The target is a DUF1320 domain-containing protein from Paenibacillaceae.

Target sequence: MANKILTTETYHEEVRGRLGVTEDVISNVDIDALSVLPIAEAKVIADVPDYAELVDDDRNYVYAAAVNMVAAILAPSMTARIAKSKKDFDFSIENQVVDWRARGIQLVDDAYALIDLISTVTPSADAPIFGVAGPTRFKERRRC

Starting nanobody, numbered sequentially along the chain: EVQLVESGGGLVQAGGSLRLSCVASGITLDIDYMAWYRQPPGNERDWVATILFFLNIYADSVKGRFTVSRDNAKNTLYLQMNSLEPEDTATYYCWDQVFFIWGQGTLVTVSS

The predicted pose of the binder on its target:
Amino acid sequence: MANKILTTETYHEEVRGRLGVTEDVISNVDIDALSVLPIAEAKVIADVPDYAELVDDDRNYVYAAAVNMVAAILAPSMTARIAKSKKDFDFSIENQVVDWRARGIQLVDDAYALIDLISTVTPSADAPIFGVAGPTRFKERRRC
Amino acid sequence: EVQLVESGGGLVQAGGSLRLSCVASGITLDIDYMAWYRQPPGNERDWVATILFFLNIYADSVKGRFTVSRDNAKNTLYLQMNSLEPEDTATYYCWDQVFFIWGQGTLVTVSS
């Protein structure tokens, strides 16, 4: 499937950069996998439905948010992925220091910080990501 | 050893509801990233829904009808499927990216 946001040739290296790894740990195929890239883009598009119309800085913000979200999806599996590649190098010292859960959550938070900069998006600085209880308005025209 | 077991599939009428379960055995399920996929008969596997940390993410085709959730005490991932349509007919699989394993799948058939 064609990418919706990450359409330049550089996004693979940008994702690897967020994770601090080389292609032998996270390949382009790993990034483009159905379990990774389409899900990351779907999340960003859900928050920025006008992504295709963004220009200038707003375009750069949504792009960077998508890069961060791809990296965030990969973060939970990084210990396993490093272990699969470690026969070639001694990655165990570096891997033992990185808290991949914390790194992944930071990448999600960074993605939302970028989305909040987009001029067409209402900032959500204090709202919880889940469990926002909004008033039921008349606009719920689907009542009953 | 480590495995994922889906259950809760079956035959249901259009408009009905089902709840699928995915139970990990052999280890405590790490649910920082868990995903549901489905494979319609004769077609490729499609993404359905993902839990990523505290986020729930859905494919457009199921948004508003399906809900993913987890119960850490039961080591279980759930998929609540409401307003089922014949196009939802598929074998449903859970996926664990940490262990790189699929479940065996549970068949959902939506009639009429």
């Amino acid at each position: 499937m064609a990418n919706k946001i990450l359409t330049t040739e550089t996004y693979h290296e940008e994702v690897r950069g967020r994770l601090g790894v080389t292609e032998d740990v996270i390949s382009n195929v790993d990034i483009d996998a159905l379990s990774v890239l389409p899900i990351a883009e779907a999340k960003v598009i859900a928050d920025v439905p006008d992504y295709a119309e963004l220009v200038d800085d707003d375009r750069n913000y949504v792009y960077a948010a998508a890069v961060n979200m791809v990296a965030a999806i990969l973060a939970p599996s990084m210990t396993a992925r490093i272990a699969k590649s470690k026969k070639d190098f001694d990655f165990s010292i570096e891997n033992q220091v990185v808290d991949w859960r914390a790194r992944g959550i930071q990448l999600v938070d960074d993605a939302y910080a970028l989305i909040d900069l987009i001029s067409t998006v209402t900032p959500s600085a204090d709202a919880p990501i889940f469990g926002v209880a909004g008033p039921t308005r008349f606009k719920e025209r689907r009542r009953c | 050893e480590v495995q994922l077991v889906e259950s809760g599939g079956g035959l249901v009428q259009a408009g009905g509801s089902l709840r699928l379960s995915c139970v990990a055995s052999g280890i405590t399920l790490d649910i920082d990233y868990m995903a549901w996929y489905r494979q319609p008969p004769g077609n490729e596997r499609d993404w359905v829904a993902t839990i990523l940390f505290f986020l729930n993410i859905y494919a457009d085709s199921v948004k508003g009808r399906f809900t993913v959730s987890r119960d850490n005490a039961k080591n279980t991932l759930y998929l609540q499927m409401n307003s089922l349509e014949p196009e939802d007919t598929a074998t449903y699989y859970c996926w664990d990216q940490v262990f790189f394993i699929w479940g065996q799948g549970t068949l959902v058939t939506v009639s009429s």

All structures and binding effects described here were computed, and none were measured.

The first design made the edits Y33→F, L52→F and I57→P. In the nanobody's CDR1, Y33 had hydrogen bonded to the backbone of target S35 and rested against I73 and P76. In CDR2, L52 had touched target A72 and I73, and I57 had touched I39 and K43. Predicted affinity fell sharply, and no reliable complex emerged. A ring may have crowded position 52, or proline may have distorted the backbone, but the effects could not be separated.

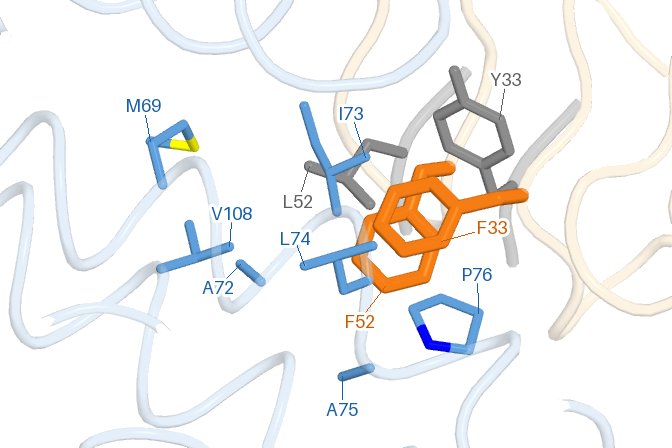
Y33→F and L52→F overlaid on the earlier pose near target A72, I73 and P76, with old side chains gray, new ones orange and target residues blue. Dashes in these pictures mark polar contacts in a single prediction; the description keeps to bonds found in a majority of the models.

Again from the starting nanobody came F53→G, F54→D and Q97→G. F53 had lain among target P76, R101, G104, I105 and V108, with F54 against I129. Q97, in CDR3, had touched target S77 and hydrogen bonded to R81 and the I73 backbone. The result was a steep fall in predicted affinity, with no dependable pose. Removing the F53 ring from its largely nonpolar surroundings was a likely contributor.

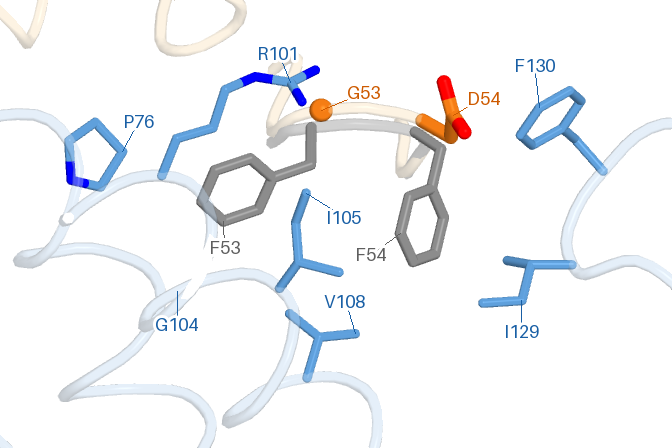
F53→G and F54→D overlaid on the earlier pose near target P76, I105, V108 and I129.

F54→L and L55→F swapped two CDR2 neighbors, of which F54 had met target I129 and L55 had reached K43, V108 and Y112. Predicted affinity dropped far below that of the start, and the nanobody could not be placed with confidence. The swap preserved overall greasiness, so side-chain shape probably mattered here.

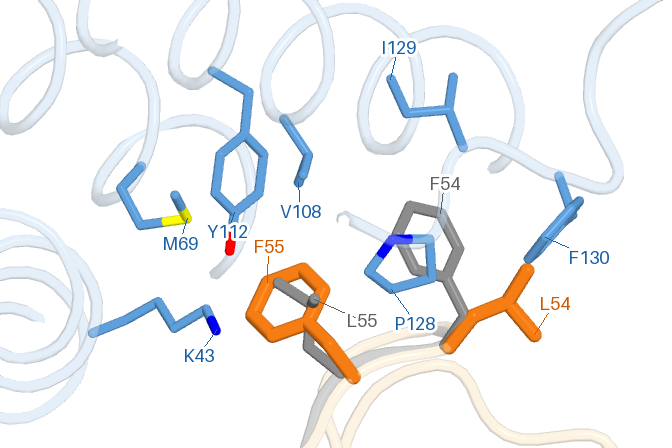
L55→F and F54→L near target K43, V108, Y112 and I129.

Another design combined L55→I, I57→W and F100→L. L55 had contacted target K43, V108 and Y112, I57 had contacted I39 and K43, and F100 in CDR3 had leaned on R81. Predicted affinity rose, making this the best design so far, and all three edits were carried forward.

The new W57 spread across target I39, A42, K43 and I73 and hydrogen bonded to the I39 backbone. Tryptophan offers both a broad nonpolar face and a ring NH, which plausibly suited this helical surface, though the edit was not tested alone. I55 kept target V108 and Y112, while L100 only grazed R81. Nanobody Q97 lost its hold on target I73 and S77.

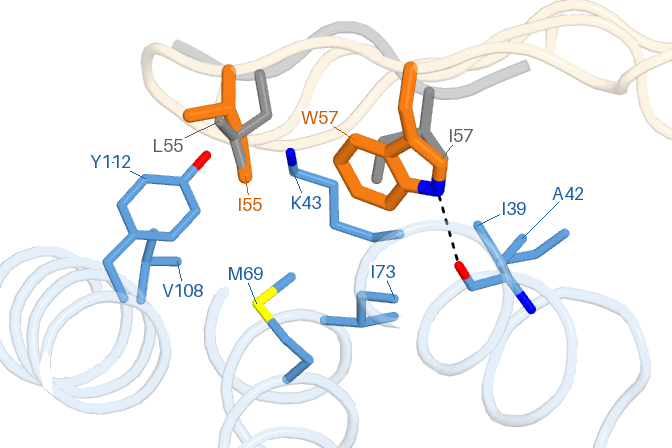
L55→I and I57→W near target I39, A42, K43, I73, V108 and Y112.

On that background came D30→E, Y33→F and L52→I. D30 in CDR1 had formed a salt bridge with target R101, Y33 had engaged S35, I73 and P76, and L52 had touched A72 and I73. Predicted affinity fell a long way. E30 kept the salt bridge, but F33 moved toward target P76 and R101, and I52 lost A72. Nanobody W57 also lost its hydrogen bond. Isoleucine branches closer to the backbone than leucine, which may have unsettled the surrounding fit.

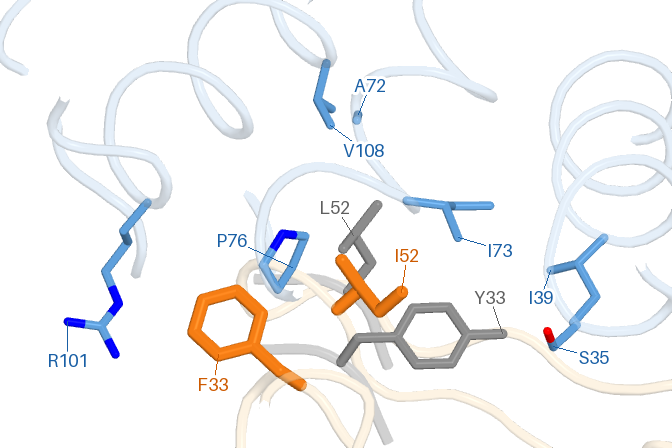
L52→I and Y33→F near target S35, A72, I73, P76 and R101.

I55→L and W57→I restored two starting residues, alongside Q97→S. I55 had touched target V108 and Y112, W57 had covered I39, A42, K43 and I73, and Q97 had only brushed the surface around S77. Predicted affinity fell. I57 reached just I39 and K43 on the target, without the hydrogen bond, L55 traded V108 for K43, and S97 made little contact. The loss supported the idea that the earlier CDR2 edits had helped.

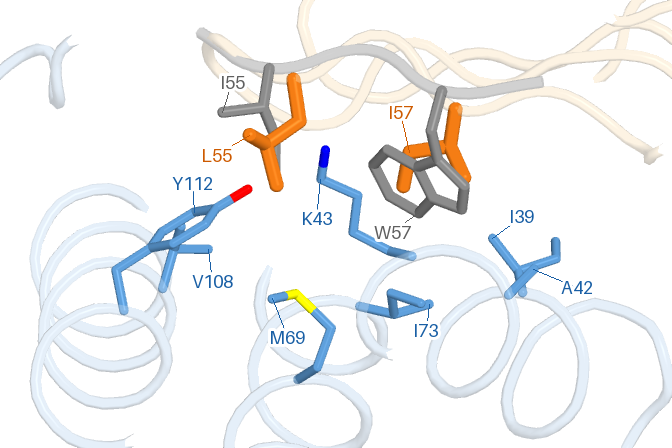
W57→I and I55→L near target I39, A42, K43, V108 and Y112.

In CDR1, D32→Y and Y33→R were tried together. D32 had touched target P76 and formed a salt bridge with R101, while Y33 had engaged S35, I73 and P76. A large fall in predicted affinity followed, and no trustworthy pose was found. The edits removed a favorable charge pair and put a positive charge where a ring had met nonpolar residues, and either could have hurt.

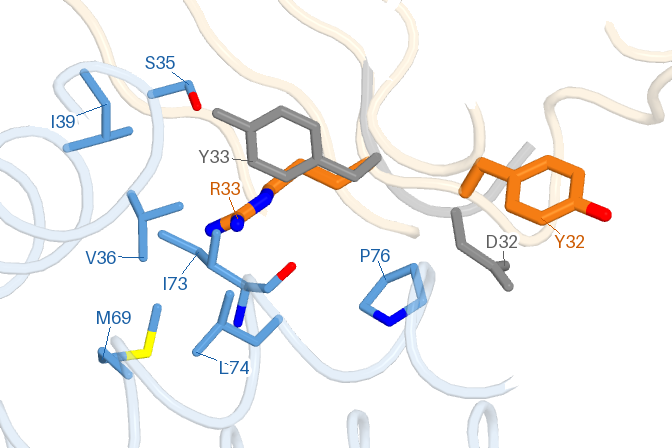
Y33→R and D32→Y overlaid on the earlier pose near target S35, I73 and P76.

A related design used D32→I, Y33→R and V98→T. D32 had paired with target R101, Y33 had lain on I73 and P76, and V98 in CDR3 had also touched P76. Predicted affinity again fell steeply, leaving the binding arrangement uncertain. Arginine at nanobody position 33 was a suspect in both designs, but both also lacked the acid at 32.

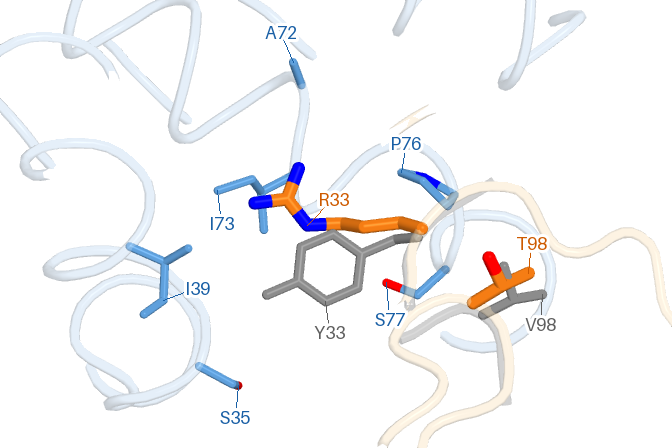
Y33→R and V98→T overlaid on the earlier pose near target I73, P76 and S77.

L29→A and Q97→G shortened two side chains. L29 in CDR1 had no lasting contact with the target, and Q97 had only skimmed residues including I73, S77 and R81. Predicted affinity rose, and with both edits this became the best design so far. Neither new residue made substantial contact, but nanobody L52 gained target P76 and L100 gained S77. Less bulk or more flexibility may have let the loops settle. The gain also suggested that Q97→G had not been the main problem in the second design.

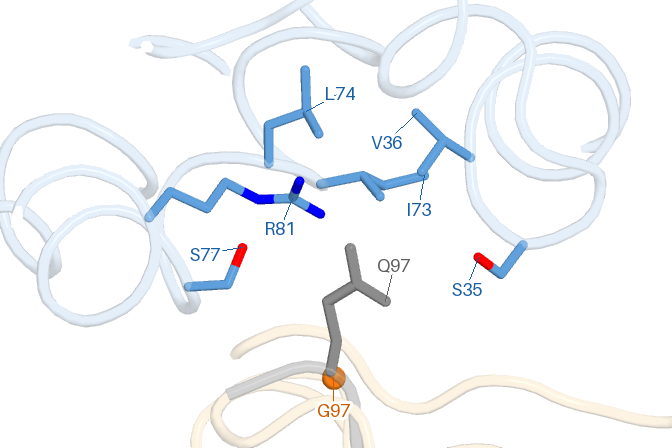
Q97→G near target I73, S77 and R81.

Next came D30→G, L52→T and L100→Y. By then D30 had no persistent partner, L52 sat against target A72, I73 and P76, and L100 touched S77. Predicted affinity plunged, and the model gave no convincing complex. Threonine is shorter and more polar than leucine, so it probably suited that nonpolar patch poorly, although the other edits may have contributed.

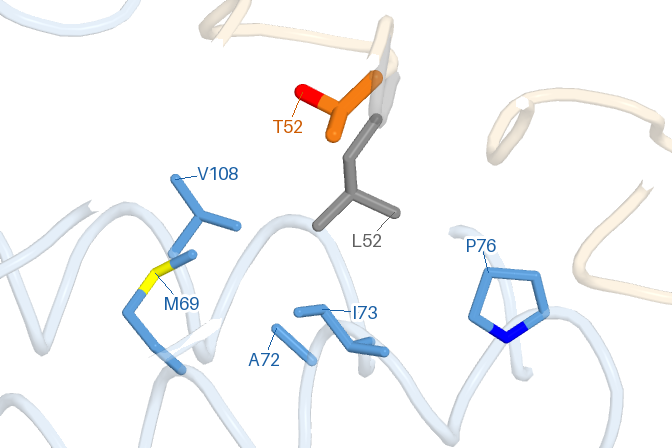
L52→T overlaid on the earlier pose near target A72, I73 and P76.

L52→V and W57→M kept both positions hydrophobic. L52 had touched target A72, I73 and P76, and W57 had spanned I39, A42, K43 and I73. Predicted affinity fell heavily, and the nanobody shifted on the target. V52 retained only I73, while M57 reached I39 and A42 without a hydrogen bond. Nanobody F53 also lost target R101. The smaller side chains apparently could not fill the same space.

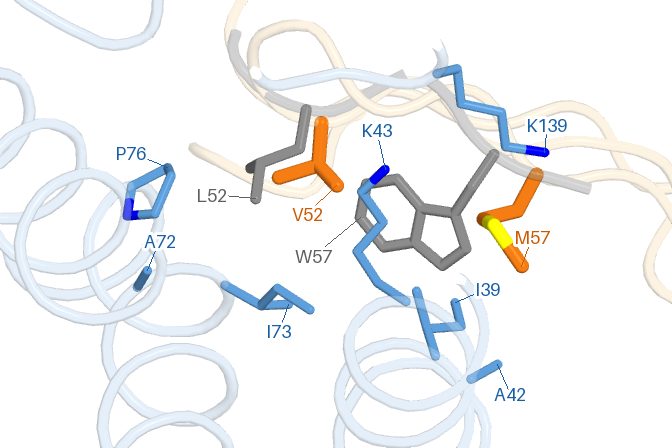
W57→M and L52→V near target I39, A42, K43, A72, I73 and P76.

Y33→F, F53→L and W57→R altered three aromatic residues at once. Y33 had met target S35, I73 and P76, F53 had nestled between P76, R101, G104, I105 and V108, and W57 had covered the patch around I39 and K43. Predicted affinity came out far lower, with no credible pose. Leucine may have underfilled the space at 53, and arginine at 57 would have brought a positive charge near target K43.

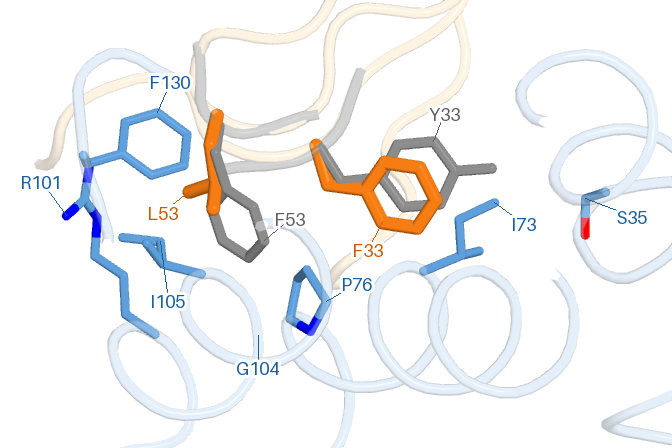
F53→L and Y33→F overlaid on the earlier pose near target I73, P76, R101 and I105.

The edits N56→I and W57→I changed adjacent CDR2 residues. N56 had made no steady contact, whereas W57 had lain over target I39, A42, K43 and I73. The fall in predicted affinity was large. I56 found no partner, and I57 lost target A42, I73 and the hydrogen bond to I39. This pointed again to the value of tryptophan, though replacing N56 could also have changed the loop's shape.

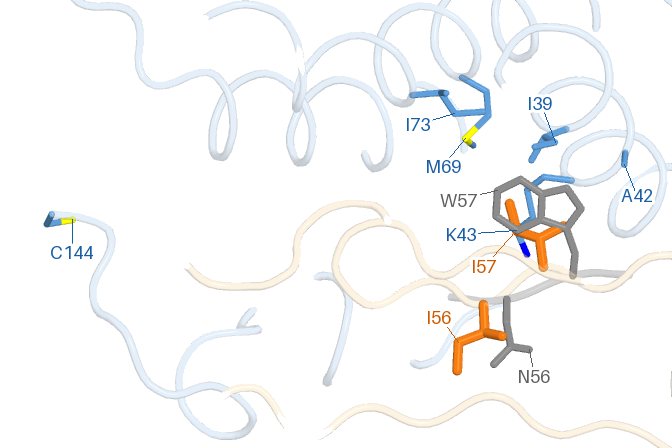
W57→I and N56→I near target I39, A42, K43 and I73.

D32→R and L100→E changed the charges in CDR1 and CDR3. D32 had held a salt bridge with target R101, and L100 had touched S77. Predicted affinity stayed about level, and neither edit was kept. R32 made no lasting contact, while E100 formed a salt bridge with target R81. One charge pair may have compensated for the other, which suggested that the acid at 32 was not indispensable.

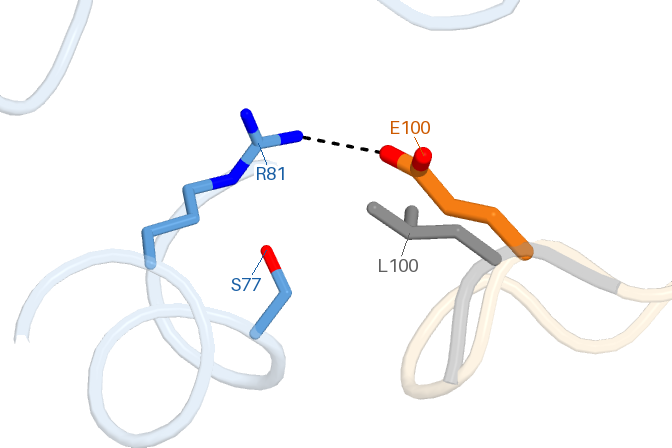
L100→E near target S77 and R81.

In another design, I55→D accompanied W57→I. I55 had rested on target V108 and Y112, and W57 on I39, A42, K43 and I73. Predicted affinity fell sharply and the pose moved. D55 made a salt bridge with target K43 but left V108 and Y112, and I57 touched only K43. Nanobody W47 and L52 lost target A42 and A72, respectively. The new charge pair seemingly could not make up for so much lost nonpolar contact.

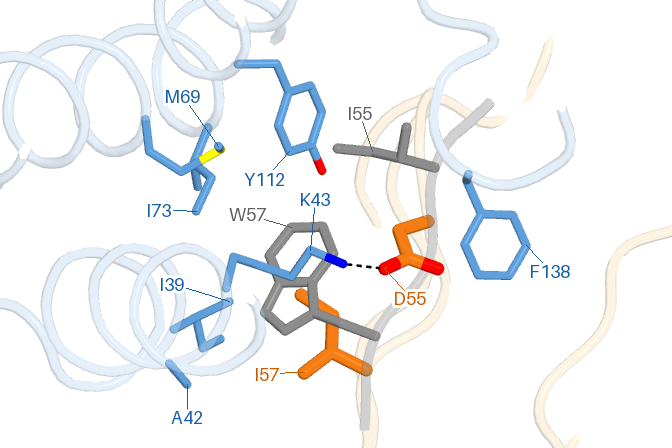
W57→I and I55→D near target I39, K43, I73 and Y112.

D30→I and L100→R replaced an aspartate with no steady partner and a leucine that had touched target S77. Predicted affinity dropped steeply, and no pose could be trusted. Arginine at 100 may have been repelled by target R81, with which glutamate had paired. Losing the negative charge at 30, near target R101, could also have counted.

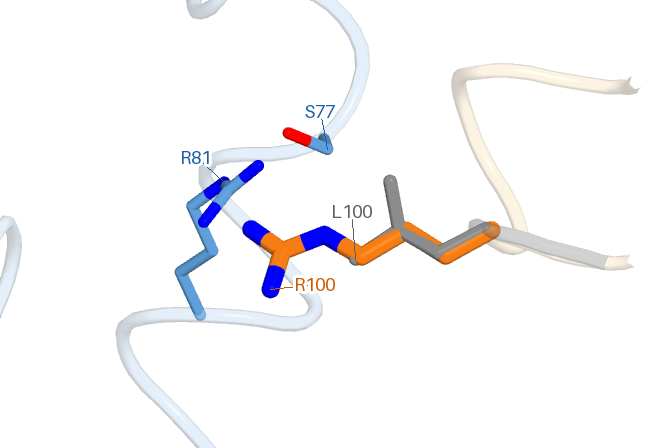
L100→R overlaid on the earlier pose near target S77 and R81.

T50→L, F53→Y and F54→L all lay in CDR2. T50 had grazed target I39, F53 had occupied its site between P76, R101 and V108, and F54 had brushed I129 and F130. Predicted affinity fell by a wide margin. L50 contacted target I39, and L54 had no steady partner. Y53 hydrogen bonded to the backbone of target A72 but lost R101, while nanobody L52 lost A72 and P76. Accommodating the hydroxyl or the larger L50 may have displaced a well-fitted loop.

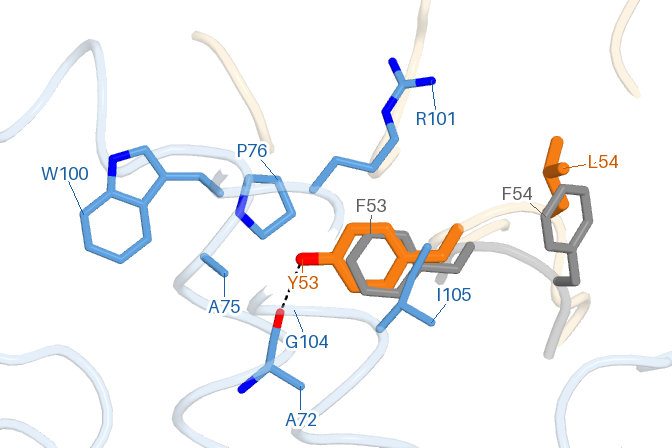
F53→Y and F54→L near target A72, P76, R101 and I105.

Y33→F was paired with W95→Y in CDR3. Y33 had hydrogen bonded to the backbone of target S35 and touched I73 and P76, and W95 had also lain against S35. Predicted affinity rose, and both edits were kept.

F33 gave up the hydrogen bond but added target I39 to I73 and P76, and Y95 stayed on S35. Framework residue Y37 gained contact with target L34 and a hydrogen bond to its backbone, though nanobody L52 lost target P76. The smaller rings may have allowed a closer fit. Y33→F had appeared in three designs whose predicted affinity fell, so either its companion edits caused those losses or it needed this new setting.

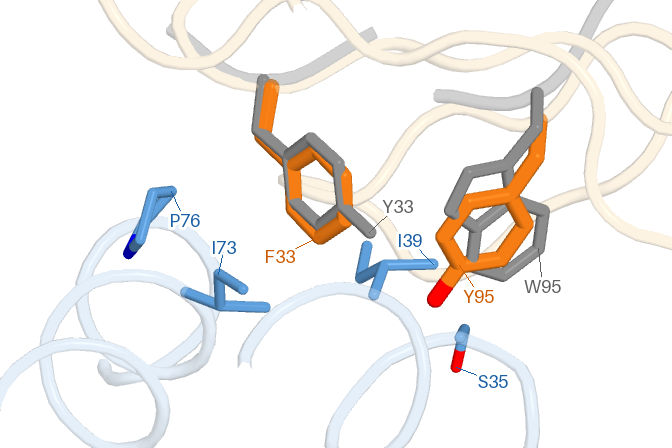
Y33→F and W95→Y near target S35, I39, I73 and P76.

That design was the best overall, with a confidently modelled interface and predicted affinity far above the start. It carried L29→A, Y33→F, L55→I, I57→W, W95→Y, Q97→G and F100→L.

Final nanobody: EVQLVESGGGLVQAGGSLRLSCVASGITADIDFMAWYRQPPGNERDWVATILFFINWYADSVKGRFTVSRDNAKNTLYLQMNSLEPEDTATYYCYDGVFLIWGQGTLVTVSS

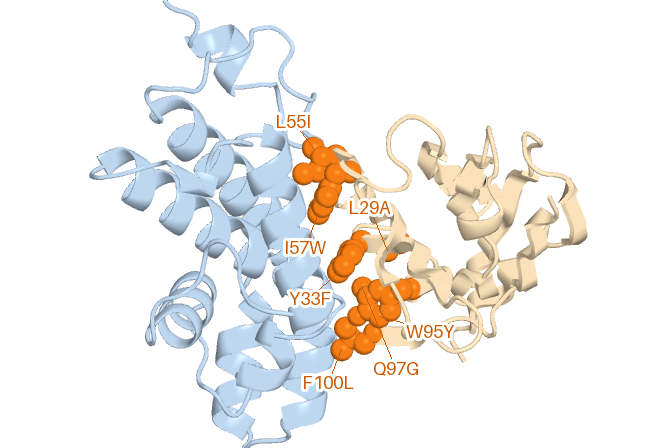
The whole final complex, with the target pale blue, the nanobody pale orange and side chains that differ from the start as orange spheres.

The predictions favored closely fitted nonpolar side chains on this target's helices. On the nanobody, that meant tryptophan at 57 over target I39, A42, K43 and I73, phenylalanine at 53 among P76, R101, G104, I105 and V108, and leucine at 52 against A72 and I73. An uncharged ring at 33 covered target I73 and P76, and framework W47 added I39 and A42. Isoleucine suited position 55, although its partner changed from target V108 and Y112 to F130 in the final model.

At the edges, the predictions favored tyrosines at nanobody 37 and 95 beside target L34 and S35, and small residues at 29 and 97. Aspartate at 32 complemented target R101, while leucine at 100 lay against S77 and R81, with glutamate a possible alternative. They disfavored replacing L52, F53 or W57, putting arginine at 33 or 100, and trading nonpolar coverage for a lone salt bridge or hydrogen bond. Because the edits always came in groups, these preferences remain inferences about individual positions.